# A Nanobody Against a DUF1508 Domain-Containing Protein

The target is a DUF1508 domain-containing protein from Pseudomonadota, and the binder is a nanobody, numbered here sequentially along the chain.

Target sequence: MSSKFELFRSPKDNLFYFHLKNSKGEIILQSEGYTTKANCQNGIRSVKKNAALDKAYQTNAKHFSLKSVDNGKIIASSEKYASEELAQKGMAAVKKNAPNAESIDLTVRKRTVKNK

Starting nanobody sequence: QVQLVESGGGLVQAGGSLRLSCAASGRTDILSAMGWFRQAQGKEREFVATILLRFGVTYYTNSVKGRFTISRDDATNTVYLQMNSLKPEDTAIYYCAALEKGKFANIKKESDYNYWGQGTQVTVSS

The two are predicted to dock like this:
């Protein structure tokens, strides 16, 4: 499987979130919550824009986060890795895979088409 | 709403340690982050450290990296700032601050934070 973004809505707080998953289905980047789907989709686009830029990354030992170089706002963060080496590998995976990853909207379900 | 109450400030000699606490109460389920800012006399309030509550990811200003550790206790809605190897330059009023969920935030920008504590004085003597 290729890397992919998944956009979903959490039932706990009704906010929109995204994950970037690698080819094994492991989460390598995860967002904070957004009040609108549009802002969450903008977050995904911002990851794609910034992921190749070294200066967009902020590392803290076994974590990293990705920020917009335009305004400094945090777009998404990694989980805590078991080691700094694993965090560096996770960051390299984001750099490599995020720009071209497909986006899947998990909030869209098959529906009966209405007469309109 | 959310109330934030700091504790743990005081006077300590250079090289010493202090642990600040910030207890959150009220609608804490709406918070996405909690952190610390500080204001030295005659200076603007500056970012110190923040923890993202959903994933536990931490951020620090450069001057405190390796010396300060932010952590949380989910059971008590309390965030801690462990301050080691304190320097006179760390002398300031330390404020707890929190972000609401729902929008992009620059975690280093004080104007993006929605809730503030009253502040606790930390004084580091030489």
């Amino acid at each position: 499987m290729s890397s992919k973004f998944e956009l979903f809505r959490s039932p706990k707080d009704n906010l929109f979130y995204f994950h970037l998953k690698n080819s094994k289905g492991e989460i390598i980047l995860q967002s904070e919550g957004y009040t609108t789907k549009a802002n969450c989709q903008n977050g995904i686009r911002s990851v794609k824009k910034n992921a190749a830029l070294d200066k967009a990354y902020q590392t803290n030992a076994k974590h990293f986060s990705l920020k917009s170089v335009d305004n400094g706002k945090i777009i998404a963060s990694s989980e805590k890795y078991a080691s700094e080496e694993l965090a560096q590998k996770g960051m390299a995976a984001v750099k490599k895979n995020a720009p071209n990853a497909e986006s899947i909207d998990l909030t869209v379900r098959k529906r009966t088409v209405k007469n309109k | 709403q959310v109330q934030l109450v700091e504790s743990g400030g005081g006077l300590v000699q250079a090289g010493g340690s202090l642990r600040l606490s910030c207890a959150a109460s009220g609608r804490t389920d709406i918070l996405s982050a909690m952190g610390w800012f500080r204001q030295a006399q005659g200076k603007e309030r500056e970012f110190v450290a923040t923890i993202l509550l959903r994933f536990g990811v931490t951020y620090y200003t450069n001057s405190v990296k390796g010396r300060f550790t932010i952590s949380r206790d989910d059971a008590t809605n309390t965030v801690y700032l462990q301050m080691n190897s304190l320097k006179p330059e760390d002398t300031a009023i330390y404020y707890c601050a929190a972000l609401e969920k729902g929008k992009f935030a620059n975690i280093k920008k004080e104007s993006d934070y929605n809730y503030w504590g009253q502040g606790t004085q930390v004084t580091v003597s030489s």

The structures, contacts and binding outcomes described here all come from computation; none of them was measured in an experiment.

## The second and third loops: positions 52, 59 and 107

The first trial made two replacements, L52A in the second binding loop (CDR2) and I107E in the third (CDR3). The predicted outcome of L52A/I107E was a loss of binding to the target. L52A trimmed a large oily side chain to a small one, and I107E put a negative charge where an oily side chain had been. The model settled on no reliable placement for the parent sequence or for the variant, so there were no trustworthy contacts to compare and the result could not be explained from the interface. The parent sequence stayed as it was.

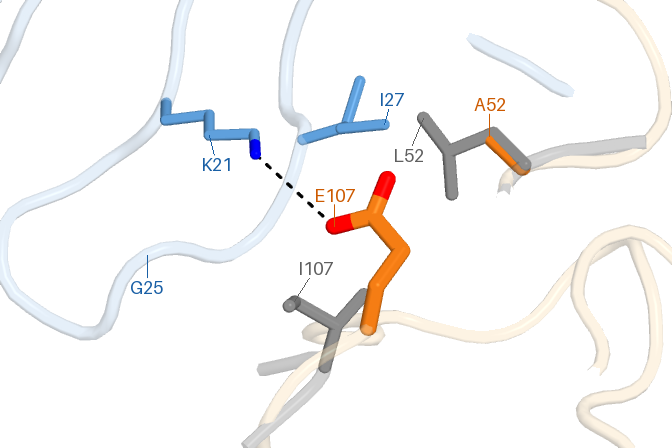
Close-up of L52A and I107E, with the old binder laid onto the new pose: old side chains gray, new ones orange, and target residues Lys21, Gly25 and Ile27 blue. Here and below, any dashes link polar atoms that lie close in one sampled model; the description keeps to bonds found in a majority of the models.

The second trial stayed within CDR2 and combined L52M with Y59D. Engineered into the parent sequence, L52M/Y59D was predicted to loosen binding to the target. Methionine is still oily and roughly as large as leucine, whereas Y59D exchanged a big aromatic side chain for a short, negatively charged one. That makes Y59D the more drastic change chemically, but the two were made together and neither can be singled out. Again there was no dependable placement before or after, and so no contact to account for the drop. The replacements were set aside.

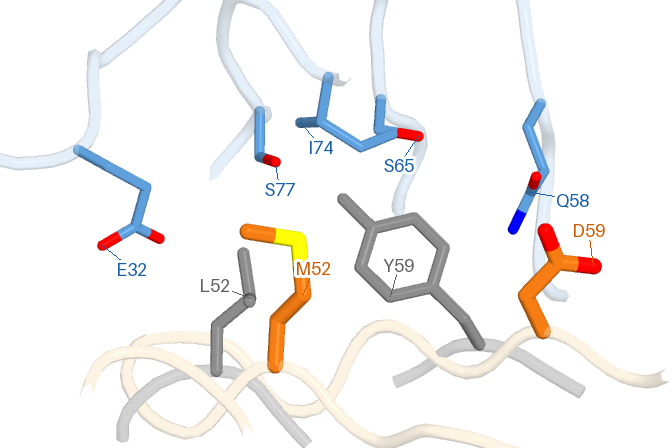
Close-up of L52M and Y59D, with target residues Glu32, Gln58, Ser65, Ile74 and Ser77.

## The third loop at position 104

The third trial was a single replacement in CDR3, F104P. With F104P in the sequence, affinity was predicted to be much higher. The parent had no reliable placement, so what Phe104 did at the interface is unknown. In the variant, the binder's Pro104 rested against target Tyr34 and Lys73. Proline is compact and restricts the backbone, so it may have helped the loop hold a shape that suits this surface; that is an inference, though the gain itself belongs to F104P alone. The variant became the new parent sequence, and later trials could be read against an interface with defined contacts.

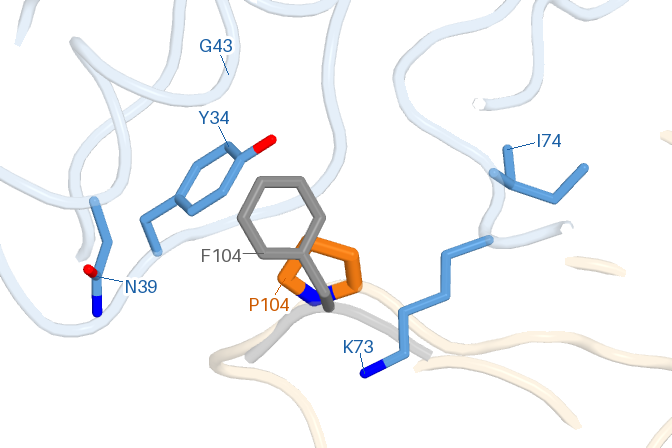
Close-up of F104P, with target residues Tyr34, Asn39, Gly43, Lys73 and Ile74.

## Positions 55 and 102: a side chain and a backbone

The fourth trial paired F55Y in CDR2 with G102S in CDR3. A quick pass on F55Y/G102S: it seemed to hurt predicted binding, and severely. In the parent, the binder's Phe55 lay against target Gln30, while Gly102 joined target Gly33 and Thr35 through hydrogen bonds between the two backbones. Tyr55 actually touched more of the target, reaching Gln30, Ser31 and Ser77 and hydrogen-bonding to the backbone of Ser31. Nearby, the binder's Arg54 gave up its own bond to that Ser31 backbone and bonded to target Tyr17 instead. Ser102 packed against Thr35, but the backbone pairing was gone. Losing that pairing is a plausible reason for the fall, though the trial did not separate the two replacements. The parent sequence was kept.

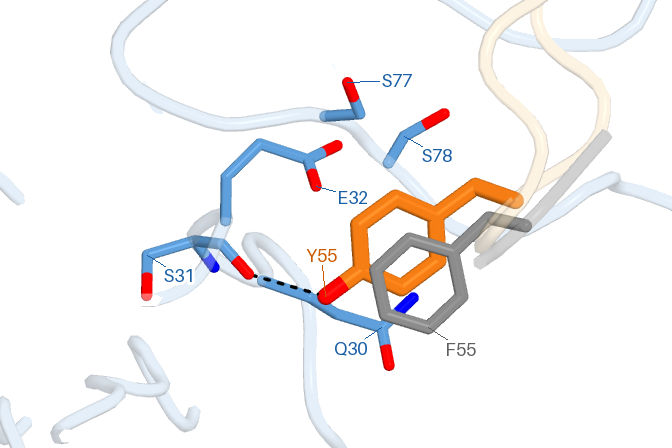
Close-up of F55Y, with target residues Gln30, Ser31, Glu32, Ser77 and Ser78.

The fifth trial returned to position 55 with F55L and added I107V in CDR3. Introduced into this binder, F55L/I107V was predicted to be an improvement for binding. Phe55 had packed on target Gln30; Leu55 kept that contact and added Ser77. At position 107, isoleucine had packed on target Ile74, and the smaller valine made only a light contact there. The wider reach of Leu55 may have outweighed the weaker touch of Val107, but this is an inference about a pair that was never split. Both replacements were carried forward.

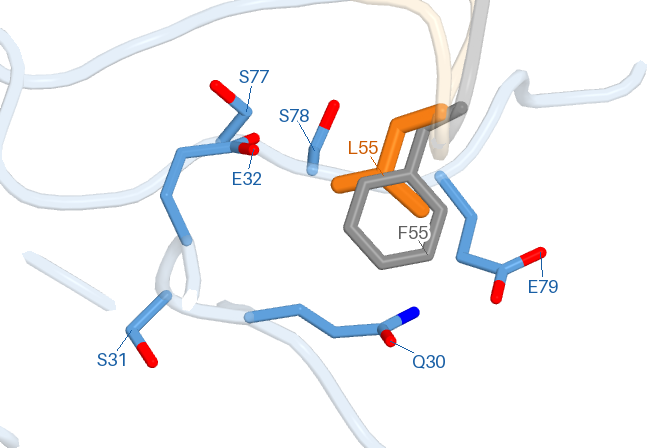
Close-up of F55L, with target residues Gln30, Ser31, Glu32, Ser77, Ser78 and Glu79.

## Around the rim: positions 32, 57 and 105

The sixth trial combined S32T in the first loop (CDR1) with A105F in CDR3. What S32T/A105F produced, where the target is concerned, was weaker predicted binding. The binder's Ser32 had only grazed target Glu32, and Thr32 formed a hydrogen bond to it. Ala105 had been held by a backbone-to-backbone hydrogen bond with target Ile74; Phe105 kept that bond and also packed on Glu32 and Ile74. Elsewhere, the binder's Tyr59 lost its packing on target Ser65. The local contacts therefore grew while the prediction worsened, and the lost Tyr59 contact is at best a partial explanation. The parent sequence did not change.

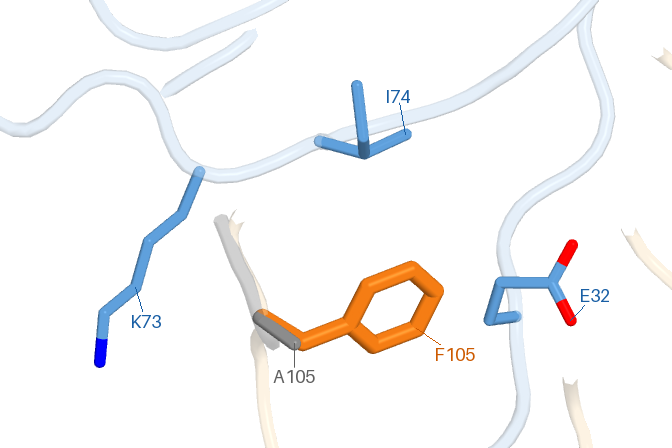
Close-up of A105F, with target residues Glu32, Lys73 and Ile74.

The seventh trial kept A105F and paired it with V57L in CDR2. The outcome of V57L/A105F was a predicted loss of binding to the target. The binder's Val57 had packed on target His63 and Ser77; the longer Leu57 held His63 only. Phe105 again kept the backbone bond to Ile74 and packed on Glu32. The binder's Asn106 lost its hydrogen bond to the backbone of target Asn71. Losing that polar contact may have contributed, but the trial could not say which replacement was responsible. Neither was retained.

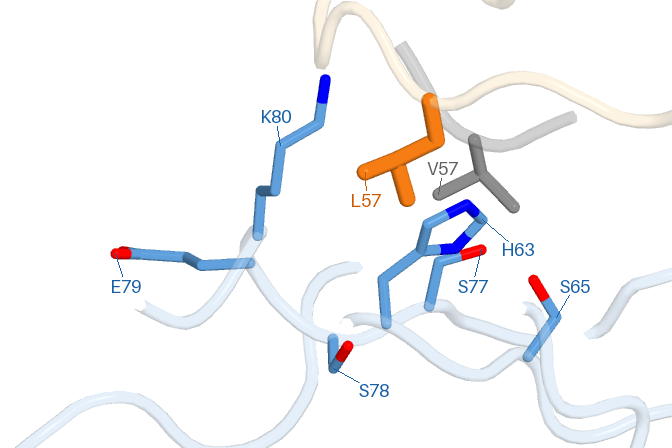
Close-up of V57L, with target residues His63, Ser65, Ser77, Ser78, Glu79 and Lys80.

The eighth trial joined S32T and V57L with L99V in CDR3. Engineered into the parent sequence, S32T/V57L/L99V was predicted to preserve binding to the target. Thr32 again bonded to target Glu32, Leu57 packed on His63 and Ser77 just as Val57 had, and position 99 made no steady contact before or after. Around them, the binder's Arg54 left target Tyr17 and formed a salt bridge with Glu32, while Val107 now packed on Ile74. Gains and losses of contact may simply have balanced. With no predicted advantage, the triple replacement was not carried forward.

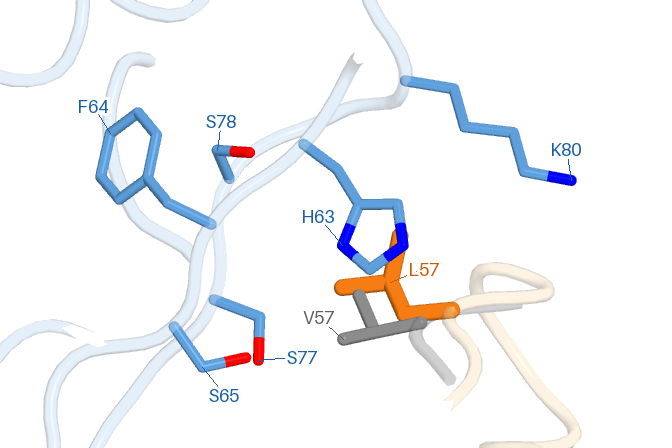
Close-up of V57L, with target residues His63, Phe64, Ser65, Ser77, Ser78 and Lys80.

## Position 102 again

The ninth trial was the single replacement G102W in CDR3. Once G102W was in the sequence, affinity was predicted to be far lower. Gly102 had been making its backbone-to-backbone hydrogen bonds with target Gly33 and Thr35. With tryptophan, the model no longer found a placement it could support, so no new contacts can be described. The likely reason is size: glycine has no side chain, and a bulky aromatic one probably could not be fitted where the two backbones meet. The parent kept its glycine.

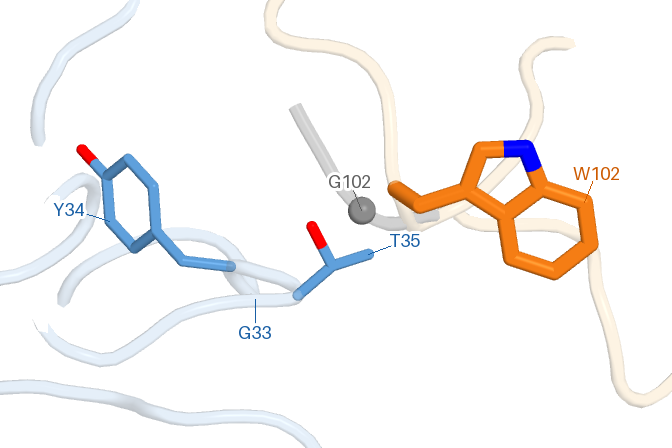
Close-up of G102W, with target residues Gly33, Tyr34 and Thr35.

## Positions 30, 57, 99 and 105

The tenth trial put I30S in CDR1 together with V57L in CDR2. A quick pass on I30S/V57L: it seemed neutral for predicted binding. Position 30 had no steady contact with the target as isoleucine and none as serine. Leu57 kept target His63 but exchanged Ser77 for Lys80, and the binder's Val107 packed on Ile74. A silent position and a like-for-like exchange of contacts fit a flat result. The parent sequence remained in place.

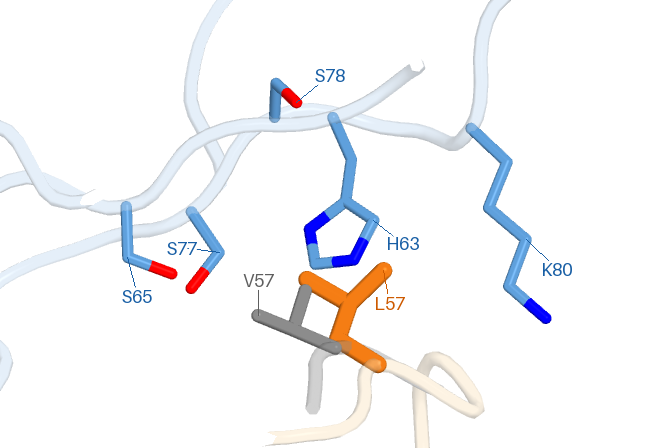
Close-up of V57L, with target residues His63, Ser65, Ser77, Ser78 and Lys80.

The eleventh trial combined V57S in CDR2 with L99V and A105F in CDR3. Introduced into this binder, V57S/L99V/A105F was predicted to be an improvement for binding. Val57 had packed on target His63 and Ser77, whereas the smaller, polar Ser57 only skimmed His63, Ser77 and Ser78. Position 99 stayed out of steady contact. Phe105 kept the backbone bond to Ile74, this time without its side chain packing on the target, and Val107 settled against Ile74. That oily contact may have helped, but it had also appeared in two trials with flat results, so it cannot be the whole explanation. Nor can any one of the three replacements be credited. All three entered the new parent sequence.

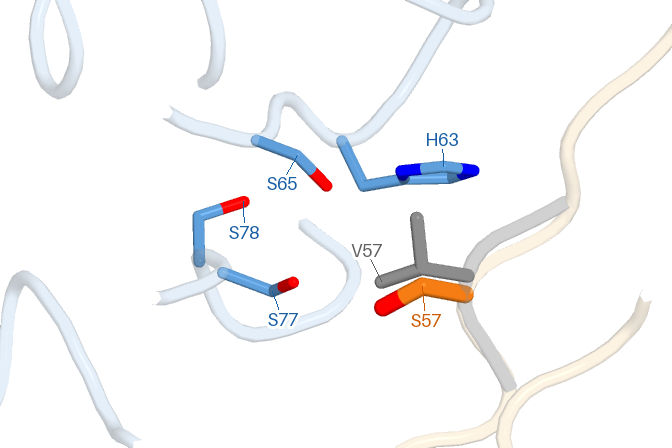
Close-up of V57S, with target residues His63, Ser65, Ser77 and Ser78.

## Position 100, beyond the contact surface

The twelfth trial was E100R in CDR3, alone. What E100R produced, where the target is concerned, was unaltered predicted binding. The replacement reversed a charge, from negative to positive, yet neither Glu100 nor Arg100 made steady contact with the target. A residue that far from the surface would be expected to matter little. The parent kept Glu100.

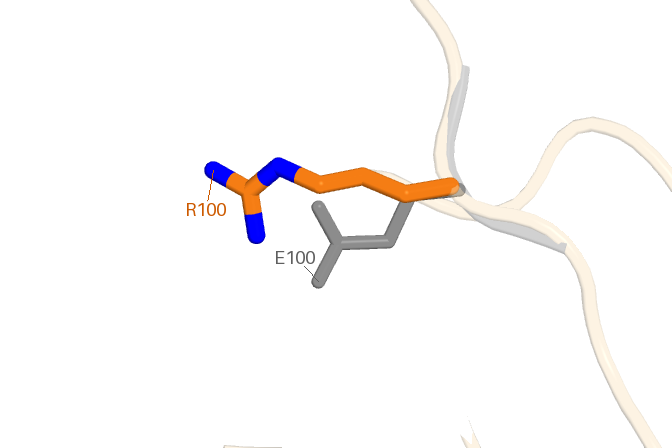
Close-up of E100R, where no target residue is near enough to be drawn.

## Positions 57 and 32 in the newer parent

The thirteenth trial combined I30S with S57L, testing leucine at position 57 against serine instead of valine. The outcome of I30S/S57L was no real change in predicted binding to the target. Position 30 was again out of contact. Ser57 had brushed target His63, Ser77 and Ser78, and Leu57 packed firmly on His63 alone. One closer contact in place of three faint ones may come to much the same thing. The parent sequence stood.

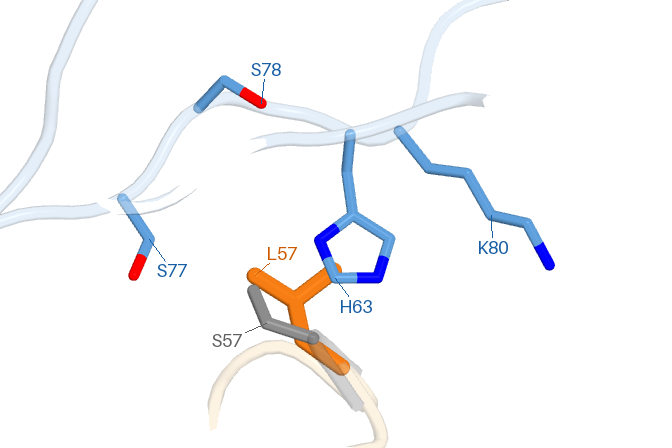
Close-up of S57L, with target residues His63, Ser77, Ser78 and Lys80.

The fourteenth trial isolated S32T in CDR1. Engineered into the parent sequence, S32T was predicted to preserve binding to the target. Thr32 turned a faint touch on target Glu32 into a hydrogen bond, and the binder's Leu55 gained packing on Ser77. Even so, the prediction did not move. The new bond may be worth little overall, since serine and threonine both carry a hydroxyl group. Ser32 was kept.

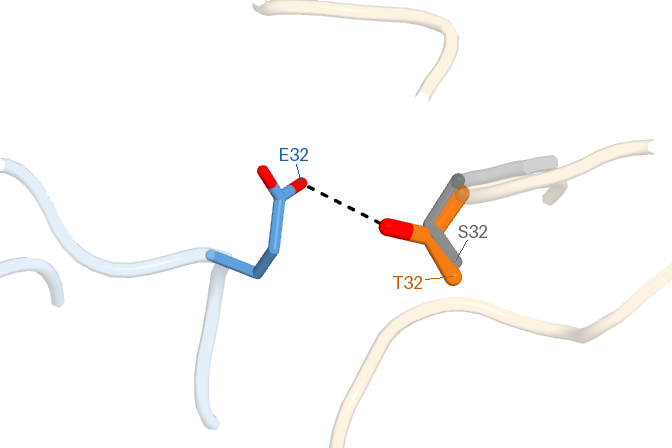
Close-up of S32T, with target residue Glu32.

The fifteenth trial brought I30S, S32T and S57L together. With I30S/S32T/S57L in the sequence, affinity was predicted to be unchanged. Residue 30 stayed out of contact, Thr32 bonded to target Glu32, and Leu57 packed on His63. The binder's Leu55 lost its packing on Gln30, which may have offset the local gains. The triple replacement was not adopted.

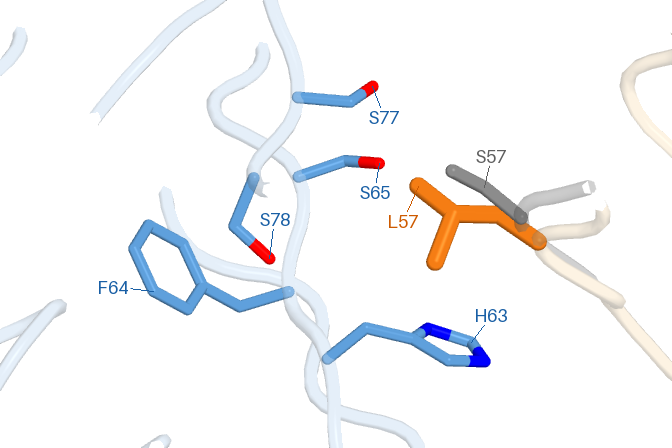
Close-up of S57L, with target residues His63, Phe64, Ser65, Ser77 and Ser78.

The sixteenth trial paired S57L with E100R. A quick pass on S57L/E100R: it seemed neutral for predicted binding. Leu57 packed on target His63 and Lys80 in place of serine's light touches, and position 100 remained out of contact with either charge. Nothing in these contacts pointed to a clear gain or loss. The parent sequence was unchanged.

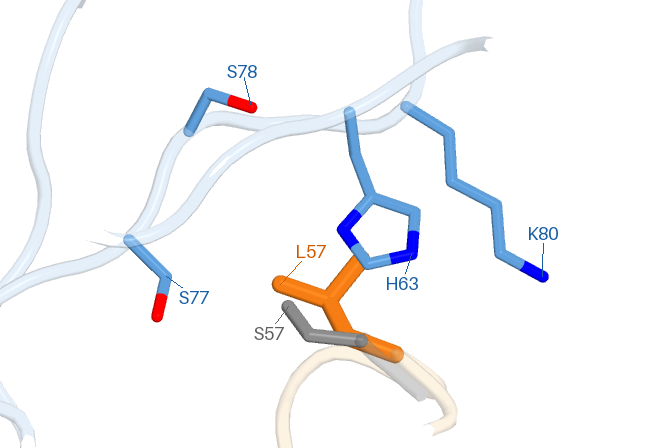
Close-up of S57L, with target residues His63, Ser77, Ser78 and Lys80.

## Positions 52 and 59 again

The seventeenth trial returned to CDR2 with L52I and Y59K. Introduced into this binder, L52I/Y59K was predicted to be a severe setback for binding. Leu52 had lightly touched target Glu32, Ile74 and Ser77; Ile52 packed on Ile74 alone. The larger change was at position 59. Tyr59 had packed on Gln58, Ser65 and Ile74 and hydrogen-bonded to Ser65 and Ser77, whereas Lys59 kept only the packing on Gln58. Val107 also lost Ile74. Two contacts appeared, Ser57 on His63 and a salt bridge from the binder's Asp112 to target Lys73, but they evidently did not compensate. Losing tyrosine's combined aromatic and polar contacts is the likeliest reason, although L52I was present too. Neither replacement was carried forward.

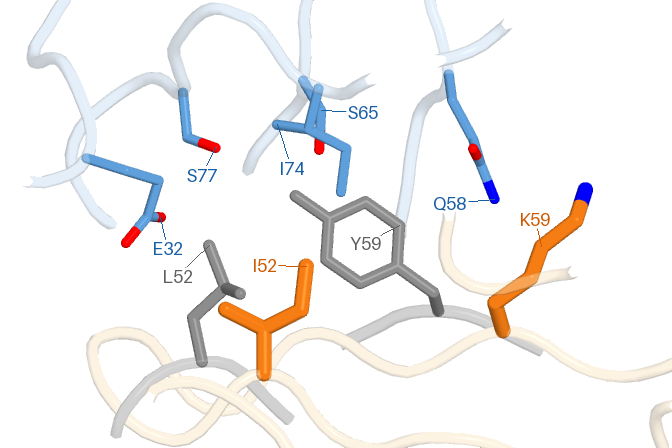
Close-up of L52I and Y59K, with target residues Glu32, Gln58, Ser65, Ile74 and Ser77.

The best design overall was therefore the parent sequence set in the eleventh trial. It differs from the starting nanobody by F55L, V57S, L99V, F104P, A105F and I107V, and it was predicted to bind far better than the start.

Final nanobody sequence: QVQLVESGGGLVQAGGSLRLSCAASGRTDILSAMGWFRQAQGKEREFVATILLRLGSTYYTNSVKGRFTISRDDATNTVYLQMNSLKPEDTAIYYCAAVEKGKPFNVKKESDYNYWGQGTQVTVSS

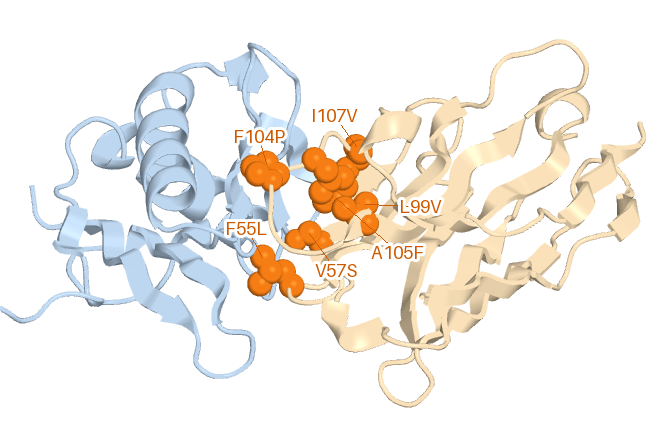
The whole final complex, with the target pale blue, the binder pale orange, and side chains that differ from the start shown as orange spheres.

## What this target wants from a binder

The predictions favor a binder whose third loop runs along target residues 33 to 35 and 71 to 74. Position 102 should stay glycine: tryptophan alone was predicted to be very damaging, and serine, tested with F55Y, also lost the backbone pairing with Gly33 and Thr35. Position 104 favors compact proline against Tyr34 and Lys73, the clearest single gain. Position 107 favors a modest oily side chain facing Ile74; valine was part of a gain and glutamate part of a loss.

In the second loop, position 59 favors tyrosine, which both packs and hydrogen-bonds. Aspartate and lysine each coincided with a loss, though always alongside a change at position 52. Leucine at 52 is the cautious choice for the same reason. Leucine at 55 came with a gain and tyrosine with a large loss, but neither was tested alone.

Several contacts in the final model were never challenged: Lys101 pairs its positive charge with target Asp13, Arg54 reaches Tyr17 and the backbone of Ser31, Thr58 hydrogen-bonds to Asn60 and His63, and Asn106 bonds to the backbone of Asn71. Keeping them is sensible, but their importance is untested.

Other positions look forgiving. Serine and leucine at 57 were predicted to perform alike, as were serine and threonine at 32, and either charge at 100. Phenylalanine at 105 appeared in two losses and one gain, so its value depends on its companions or remains unresolved. The main things to avoid are bulk at 102 and, more tentatively, charge at 59 or 107. An added contact is not a reliable sign of better binding: several variants here gained one and were predicted to be no better, or worse.